Designing an antibody against YoeB

This site on YoeB, a putative mRNA interferase, mixes greasy and aromatic side chains with hydroxyls and acids, spread over a helix, strands and loops. An antibody must cover the nonpolar surface while leaving the polar groups with partners or water. Every structure and binding outcome here is computed, not measured.

Target: MSQKTKLQNKKAATENAQVSFTTIGWEDFEHWRASDTKIHAEICRLIGECMRTPFEGLGKPEPLKGDLSGYWSRRITKEHRFVYYFSAGMLTVIACRYHY

Starting antibody Fv: VH: QVQLTESGPGLVAPSQSLSITCTVSGFSLTKYFVHWVRQPPGKGLEWLVVIDPFGNKGYNSALKSRLSISKDNSKSQVFLKMNSLQTDDTAMYYCARRKGGLYWGQGTTLTVSS VL: DIELTQSPATLSVTPGDSVSLSCRASQSVSKSLHWYQQKSHESPRLLIKYASTLESGIPSRFSGSGSGTDFTLSINSVETEDFGMYFCQQQALLRSTFGGGTKLEIK

Modelled complex:
Amino acid sequence: MSQKTKLQNKKAATENAQVSFTTIGWEDFEHWRASDTKIHAEICRLIGECMRTPFEGLGKPEPLKGDLSGYWSRRITKEHRFVYYFSAGMLTVIACRYHY
Amino acid sequence: QVQLTESGPGLVAPSQSLSITCTVSGFSLTKYFVHWVRQPPGKGLEWLVVIDPFGNKGYNSALKSRLSISKDNSKSQVFLKMNSLQTDDTAMYYCARRKGGLYWGQGTTLTVSS
Amino acid sequence: DIELTQSPATLSVTPGDSVSLSCRASQSVSKSLHWYQQKSHESPRLLIKYASTLESGIPSRFSGSGSGTDFTLSINSVETEDFGMYFCQQQALLRSTFGGGTKLEIK
Repeated sequence: MSQKTKLQNKKAATENAQVSFTTIGWEDFEHWRASDTKIHAEICRLIGECMRTPFEGLGKPEPLKGDLSGYWSRRITKEHRFVYYFSAGMLTVIACRYHY
Repeated sequence: QVQLTESGPGLVAPSQSLSITCTVSGFSLTKYFVHWVRQPPGKGLEWLVVIDPFGNKGYNSALKSRLSISKDNSKSQVFLKMNSLQTDDTAMYYCARRKGGLYWGQGTTLTVSS
Repeated sequence: DIELTQSPATLSVTPGDSVSLSCRASQSVSKSLHWYQQKSHESPRLLIKYASTLESGIPSRFSGSGSGTDFTLSINSVETEDFGMYFCQQQALLRSTFGGGTKLEIK
């Protein structure tokens, strides 16, 4: 198996990654879609960034600690954080309104 | 449709352990946070613990050393355990799912008495 | 942990009165505060979420306000079915606390 084939298989697996929402994450997402299109667009941008590079990139991603260990956070605004979980090719949006 | 049903031992002697099960239907434990809250007779609500879809947990700090929570997603069950029971652990115990705020089961009574 | 102080502990009113119940947080919780009603022998029922959003099915005589540390639940023209306990709740992702409650009773 060539290195180019291995790279293409990795890209295909990444392109087939899934996005899921907890109920908190979904309600927050719908809140922003209805109330602030700029924040909603930023969340969508962060989702795309997480799918490309789950632990680096936009929004100053950081792992959370203590009881929140296992979650990651990216900045949406001063007041609001994008809290997510990423494992096995699946992004789960935990919450995207207020601080954790 | 959506239901949470608590079941537990009813009566337990001091120093023993509590084991309560919350059986849920109409929603998935892979998408919802589930909380435990208790209420001593004639008193207010005391938050105990939460479990998220992935098994991450948060605890009431005053009770953390005595509490544990786990779940079985395939059986739609959340389990609360509390060790070293005393008479002041006598309360109604509720499980609740979070959807913005909390949506509560009917609760189950625990009496800790000799 | 964040402490919530509810006042008054008991509020005695006649049906038709308008009332306000207070919840004060020991530190800012932004708008992550919910209100519950509990009648005798019943589980708590969600009234207001995120400080001011009325839950579906709750009468419009209930309203909530506040942000940060000071929150108010208002009942315009109390009805006989409104008597019972009222609790506020601070809600973080993996932490929560309840206030001590306010009992609303008939005068």

Numbering is sequential along each chain. Each design modifies the baseline, the best design so far, and is compared with it.

1. Heavy-chain Phe33 packs against target Thr22, Ile24 and Ile94, and heavy-chain Asp52 hydrogen-bonds to target Tyr71. Do Phe33Tyr and Asp52Gln together sacrifice predicted binding strength? Yes, heavily. No reliable pose emerges. The added hydroxyl may fit poorly, or the hydrogen bond may be lost; the two effects cannot be separated.

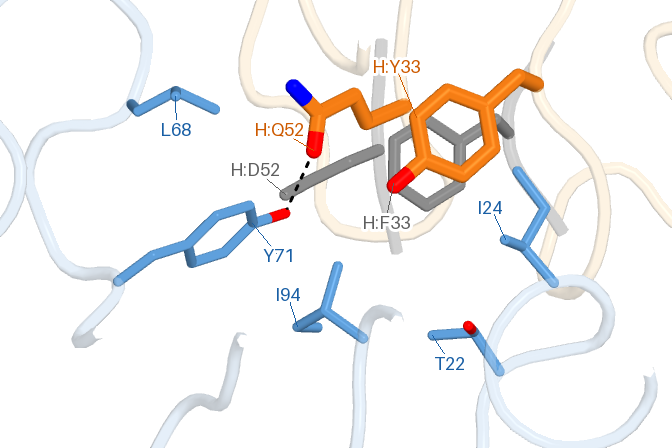
Heavy-chain Phe33Tyr and Asp52Gln near target Thr22, Ile24 and Tyr71, with old side chains gray, new ones orange and target residues blue. Here and below, any dashes link polar atoms that lie close in one sampled model; the text goes by what most predictions agree on, which may be fewer bonds.

2. Following heavy-chain Phe33Met alone, which removes the ring against target Thr22, Ile24 and Ile94, how does predicted binding compare with the baseline? It is worse. Methionine keeps only Ile24, and light-chain Leu93 loses target Val83, apparently with nothing to compensate.

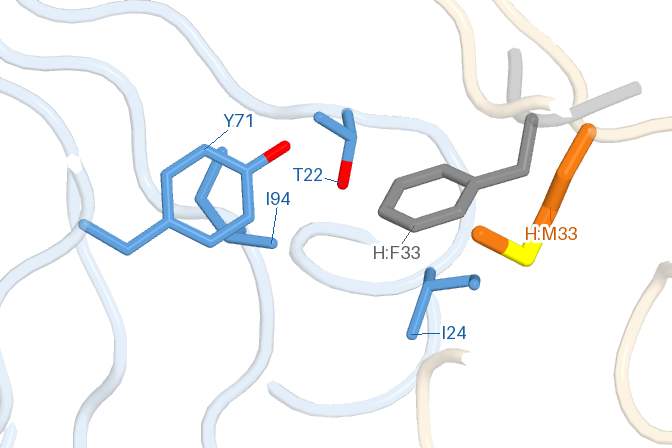
Heavy-chain Phe33Met with target Thr22, Ile24 and Ile94.

3. Heavy-chain Asn56 grazes target Asp67, Ser69 and Tyr71, and light-chain Arg95 grazes Asp67. Is Asn56Gly with Arg95Ser a predicted improvement or regression? A regression. Neither new residue holds a steady contact, suggesting that at least one of these marginal polar groups is useful.

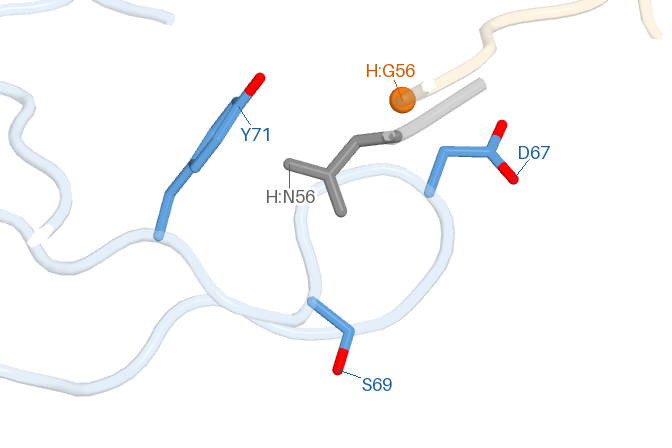
Heavy-chain Asn56Gly with target Asp67, Ser69 and Tyr71.

4. Consider light-chain Tyr50Phe, in CDR-L2, where tyrosine brushes target Asp28, Arg97 and Tyr98. Does it raise, lower or preserve predicted binding? It lowers it. Phenylalanine brushes only Tyr98, so the hydroxyl probably helps engage the two charged residues.

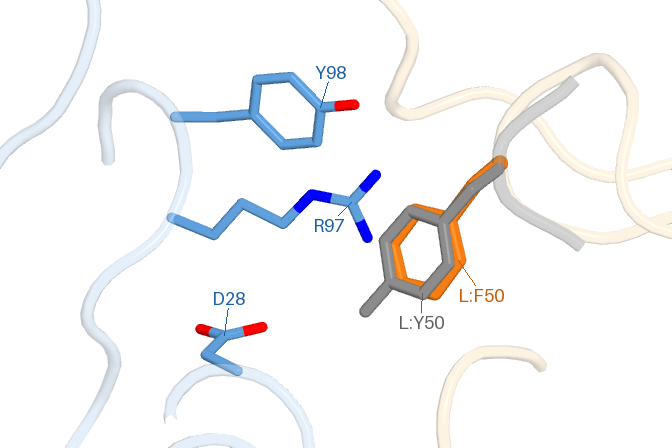
Light-chain Tyr50Phe with target Asp28, Arg97 and Tyr98.

5. Light-chain Leu93, in CDR-L3, nestles among target Leu68, Tyr71, Val83, Ile94, Ala95 and Tyr100. Does Leu93Phe sacrifice predicted strength? Yes, by a wide margin. The model cannot place the antibody confidently. A flat, rigid ring may not suit a space that branched leucine fills.

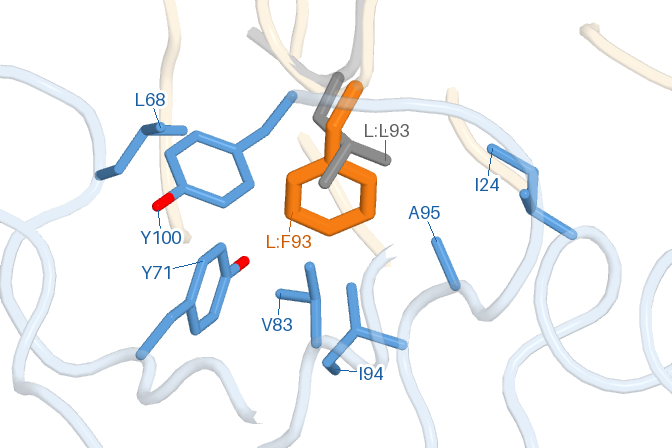
Light-chain Leu93Phe with target Leu68, Tyr71, Val83 and Ile94.

6. Heavy-chain Tyr32 rests on target Thr23, and heavy-chain Pro53 skims target Thr22. Following Tyr32Glu and Pro53Glu, how does modelled binding compare? It is far worse, with no dependable pose. Two new acids facing uncharged threonines could be costly, as could losing proline's rigidity.

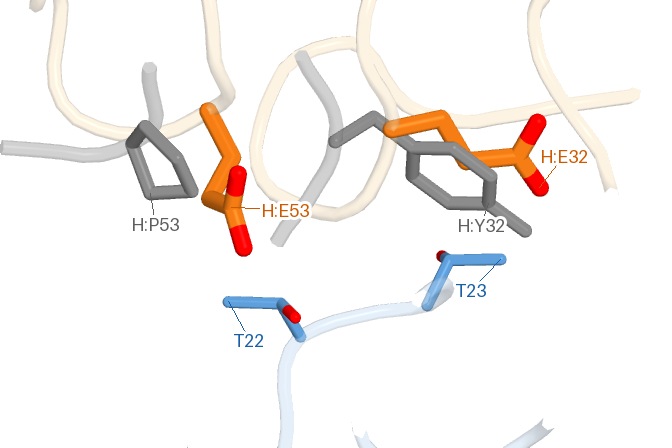
Heavy-chain Tyr32Glu and Pro53Glu with target Thr22 and Thr23.

7. Light-chain Lys31, in CDR-L1, lies against target Tyr98. Is Lys31Ile an improvement or a regression in predicted binding? A large regression. The pose becomes uncertain. Lysine's long, charged side chain may lie along the ring in a way that stubby isoleucine cannot.

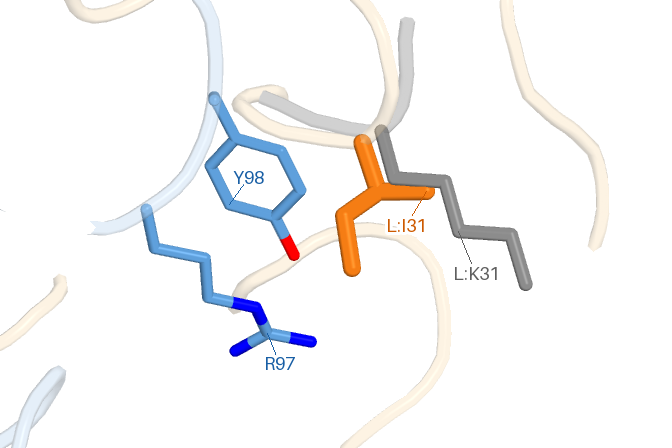
Light-chain Lys31Ile with target Arg97 and Tyr98.

8. Consider heavy-chain Phe33Gln, again replacing the CDR-H1 ring on target Thr22, Ile24 and Ile94. Does it raise, lower or preserve predicted binding? It raises it, and becomes the baseline. Glutamine touches only Ile24, but heavy-chain Asn56 now hydrogen-bonds to the target backbone at Asp67 and Ser69, and heavy-chain Phe54 reaches target Tyr71, while some packing elsewhere is lost. Since methionine also keeps Ile24 yet fares worse, the benefit probably lies in this resettling of CDR-H2.

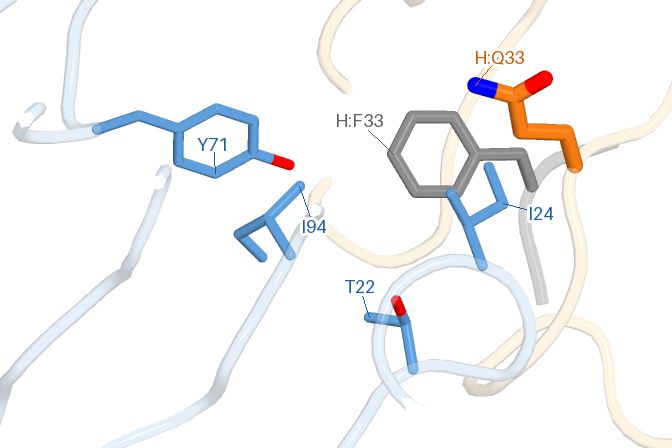
Heavy-chain Phe33Gln with target Thr22, Ile24 and Ile94.

9. Heavy-chain Phe54, in CDR-H2, now contacts target Tyr71, Tyr85, Thr92 and Ile94. Does Phe54Trp sacrifice predicted strength? Yes, severely. No convincing complex forms in the model, perhaps because the double ring is too bulky for this patch of strands.

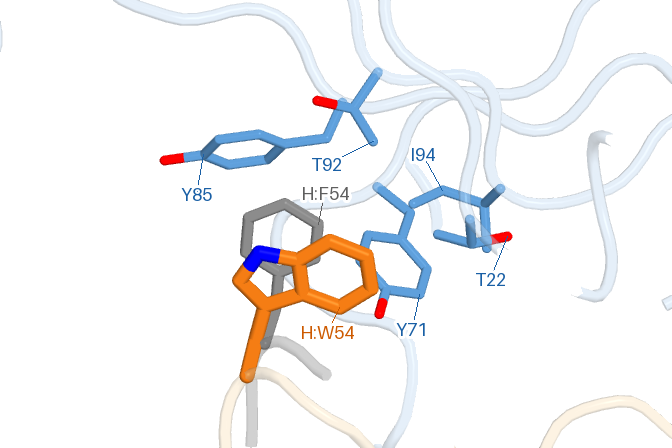
Heavy-chain Phe54Trp with target Tyr71, Tyr85, Thr92 and Ile94.

10. Heavy-chain Arg98 leans on target Ile24, and light-chain Arg95 now forms a salt bridge with target Asp67. Following Arg98Gln and Arg95Asn, how does predicted binding compare? It is much worse, and the placement is unreliable. The shorter, neutral amides plausibly give up both reach and charge pairing, though either could be responsible.

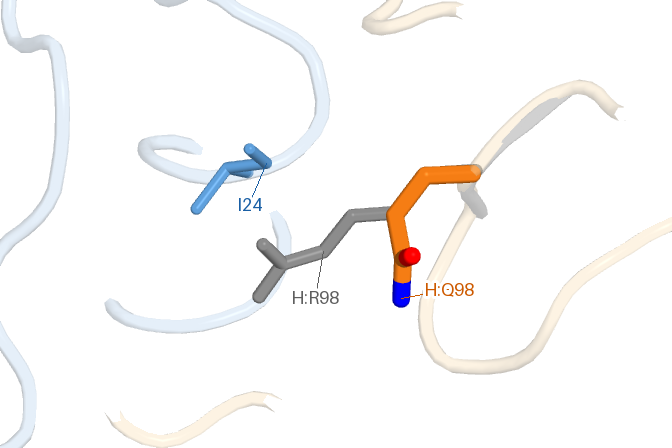
Heavy-chain Arg98Gln, overlaid on the earlier design's pose, with target Ile24.

11. Heavy-chain Lys31 hydrogen-bonds to target Thr23 through its backbone. Is Lys31Ile a predicted improvement or regression? Neither; it performs on par, and lysine stays. The backbone-to-backbone bond survives, which likely explains the tolerance for a different side chain.

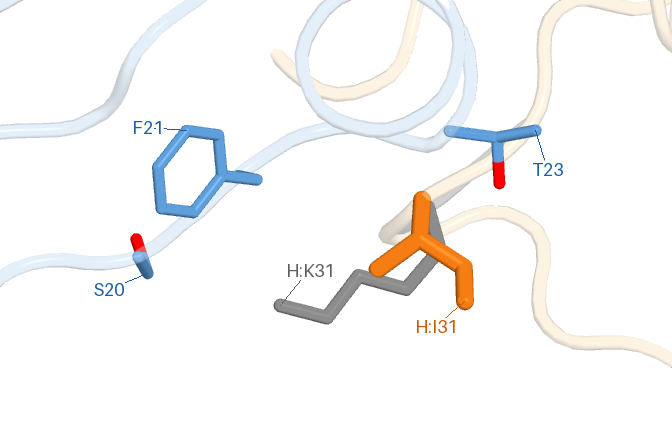
Heavy-chain Lys31Ile with target Ser20, Phe21 and Thr23.

12. Consider heavy-chain Phe54Met with light-chain Ser30Leu. The phenylalanine covers target Tyr71, Tyr85, Thr92 and Ile94, while the serine hydrogen-bonds to target Glu79 and touches Tyr98. Does the pair raise, lower or preserve predicted binding? It raises it, and both replacements carry forward. Methionine keeps the two tyrosines, leucine packs against Glu79 and Tyr98, and heavy-chain Lys64 gains a salt bridge to target Asp67. Methionine's flexibility or leucine's larger nonpolar surface may help, but neither is tested alone.

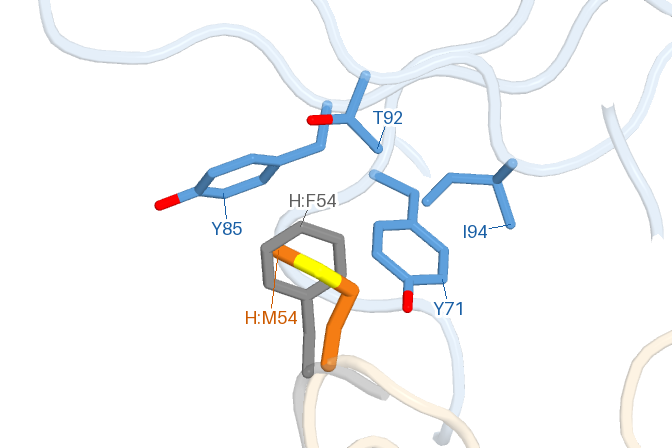
Heavy-chain Phe54Met with target Tyr71, Tyr85, Thr92 and Ile94.

13. Heavy-chain Tyr32 still rests on target Thr23. Does Tyr32Asn sacrifice predicted strength? No, strength improves, giving a new baseline. Asparagine hydrogen-bonds to Thr23, and the small amide seems to allow a closer fit: heavy-chain Met54 gains target Thr92, heavy-chain Lys99 gains Thr23, and light-chain Tyr50 packs against target Arg97. The heavy-chain Lys64 salt bridge disappears.

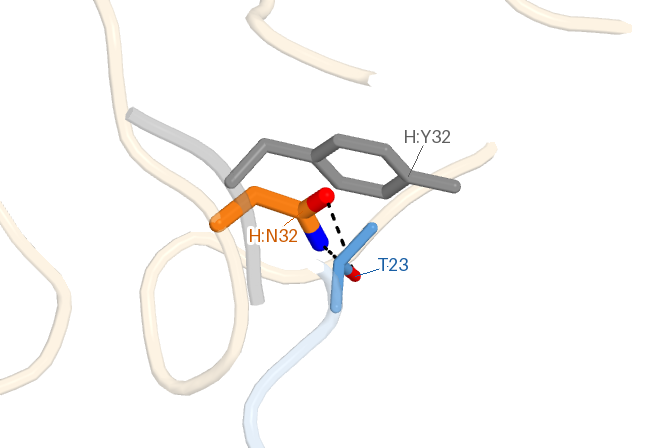
Heavy-chain Tyr32Asn with target Thr23.

14. Light-chain Leu93 contacts target Leu68, Ile94, Ala95 and Tyr100, while light-chain Arg95 now only grazes target Asp67. Following Leu93Phe and Arg95Tyr, how does predicted binding compare? It is far worse. Phenylalanine adds target Ile24 and Tyr71, and tyrosine hydrogen-bonds to Asp67, although light-chain Tyr50 loses target Arg97. These contacts hardly explain the drop, but design 5 makes the phenylalanine suspect.

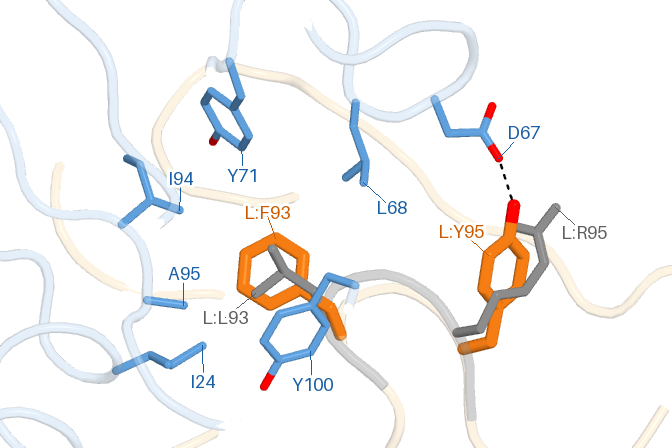
Light-chain Leu93Phe and Arg95Tyr with target Asp67, Leu68, Ile94 and Tyr100.

15. Heavy-chain Asn32 hydrogen-bonds to target Thr23. Is Asn32His a predicted improvement or regression? A regression. Histidine merely packs there, as tyrosine did, and the neighboring gains of design 13 vanish. Despite new contacts elsewhere, a ring seems to serve Thr23 less well than the amide.

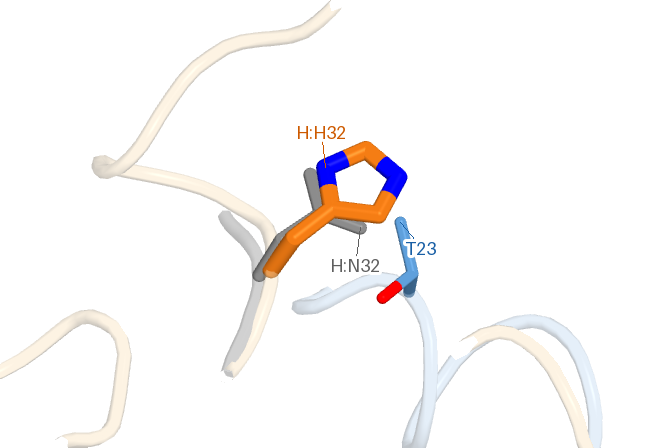
Heavy-chain Asn32His with target Thr23.

16. Consider heavy-chain Lys99Tyr, in CDR-H3, where lysine lies against target Thr23 and Glu27. Does it raise, lower or preserve predicted binding? It preserves it, and the baseline stands. Tyrosine keeps both contacts, so the charge appears dispensable. Heavy-chain Gln33 gains a hydrogen bond to target Tyr100, perhaps offset by lost light-chain packing.

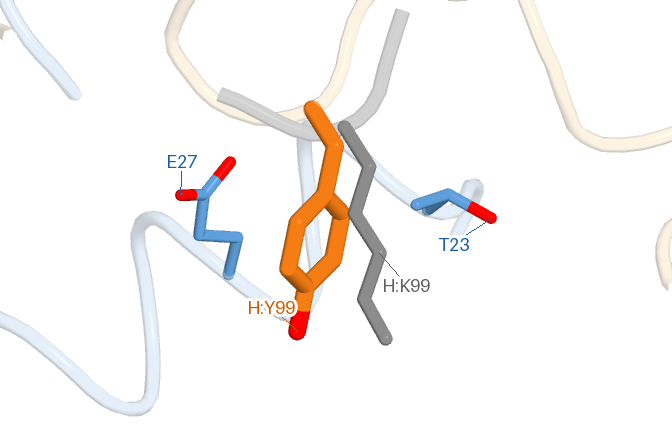
Heavy-chain Lys99Tyr with target Thr23 and Glu27.

17. Light-chain Tyr50 now packs against target Arg97 and Tyr98. Does Tyr50Asn sacrifice predicted strength? Yes, greatly, leaving no trustworthy pose. Read with design 4, this suggests that both the ring and its hydroxyl matter.

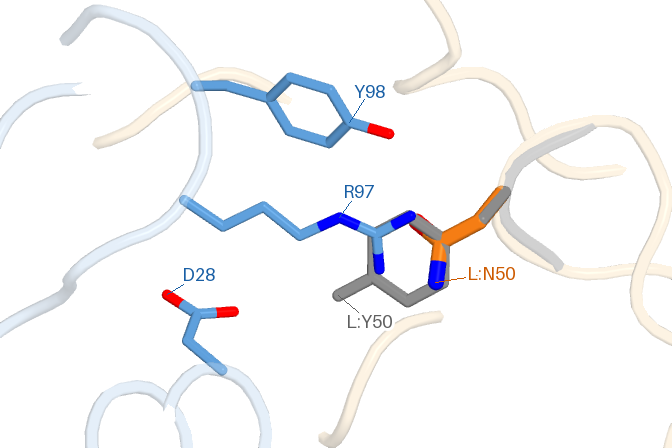
Light-chain Tyr50Asn, overlaid on the earlier design's pose, with target Asp28, Arg97 and Tyr98.

18. Heavy-chain Arg97 makes only glancing contact with target Thr23. Following Arg97Val, how does predicted binding compare? It is comparable, so arginine stays. Valine has no steady contact and heavy-chain Lys99 loses Thr23, suggesting that neither touch contributes much.

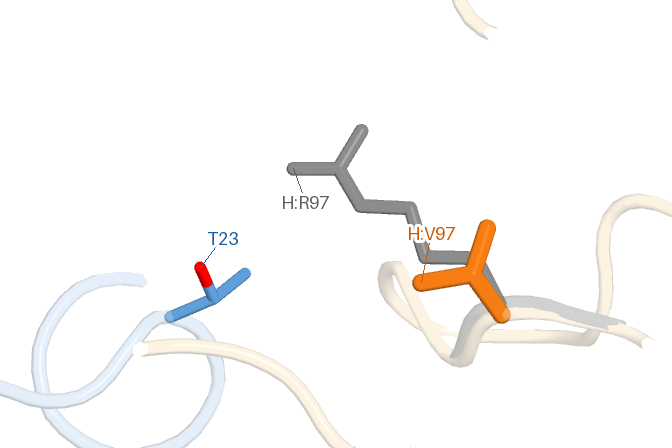
Heavy-chain Arg97Val with target Thr23.

The best overall is design 13, carrying heavy-chain Tyr32Asn, Phe33Gln and Phe54Met and light-chain Ser30Leu. Its modelled interface is confident, and it is predicted to bind far better than the starting antibody.

Final antibody: VH: QVQLTESGPGLVAPSQSLSITCTVSGFSLTKNQVHWVRQPPGKGLEWLVVIDPMGNKGYNSALKSRLSISKDNSKSQVFLKMNSLQTDDTAMYYCARRKGGLYWGQGTTLTVSS VL: DIELTQSPATLSVTPGDSVSLSCRASQSVLKSLHWYQQKSHESPRLLIKYASTLESGIPSRFSGSGSGTDFTLSINSVETEDFGMYFCQQQALLRSTFGGGTKLEIK

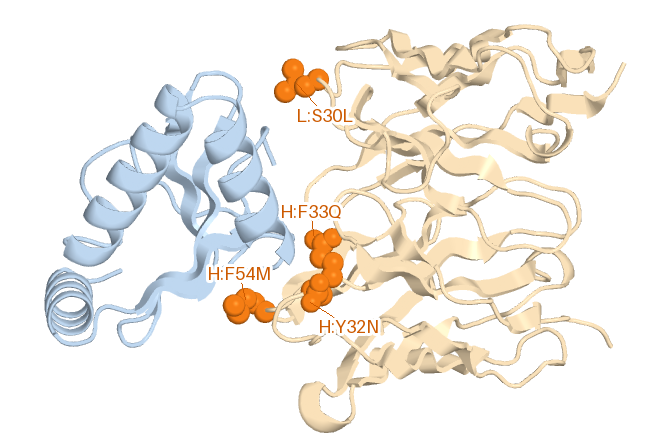
The final complex, with the target pale blue, the antibody pale orange and side chains that differ from the start as orange spheres.

Along the target helix, the predictions favor amides in the heavy chain: Asn32 bonding to target Thr23, and Gln33 beside target Ile24. Heavy-chain positions 31 and 100 add backbone hydrogen bonds to target Thr23 and Glu27. On the target strands, they favor leucine at light-chain 93 and a moderately sized hydrophobic residue at heavy-chain 54. Heavy-chain Asp52 and Asn56 supply polar partners for target Tyr71 and the backbone of the Asp67 loop. Around target Tyr98, the favored light chain keeps Tyr50 and Lys31, with Leu30 supported only as part of a pair.

Heavy-chain 31, 97 and 99 each tolerate the replacement tried. The predictions discourage larger rings at light-chain 93 and heavy-chain 54, methionine at heavy-chain 33, histidine at heavy-chain 32, and trimming light-chain Tyr50 or Lys31. With less certainty, because the replacements come in pairs, they also discourage new acids facing target Thr22 and Thr23, and removing heavy-chain Arg98 or light-chain Arg95.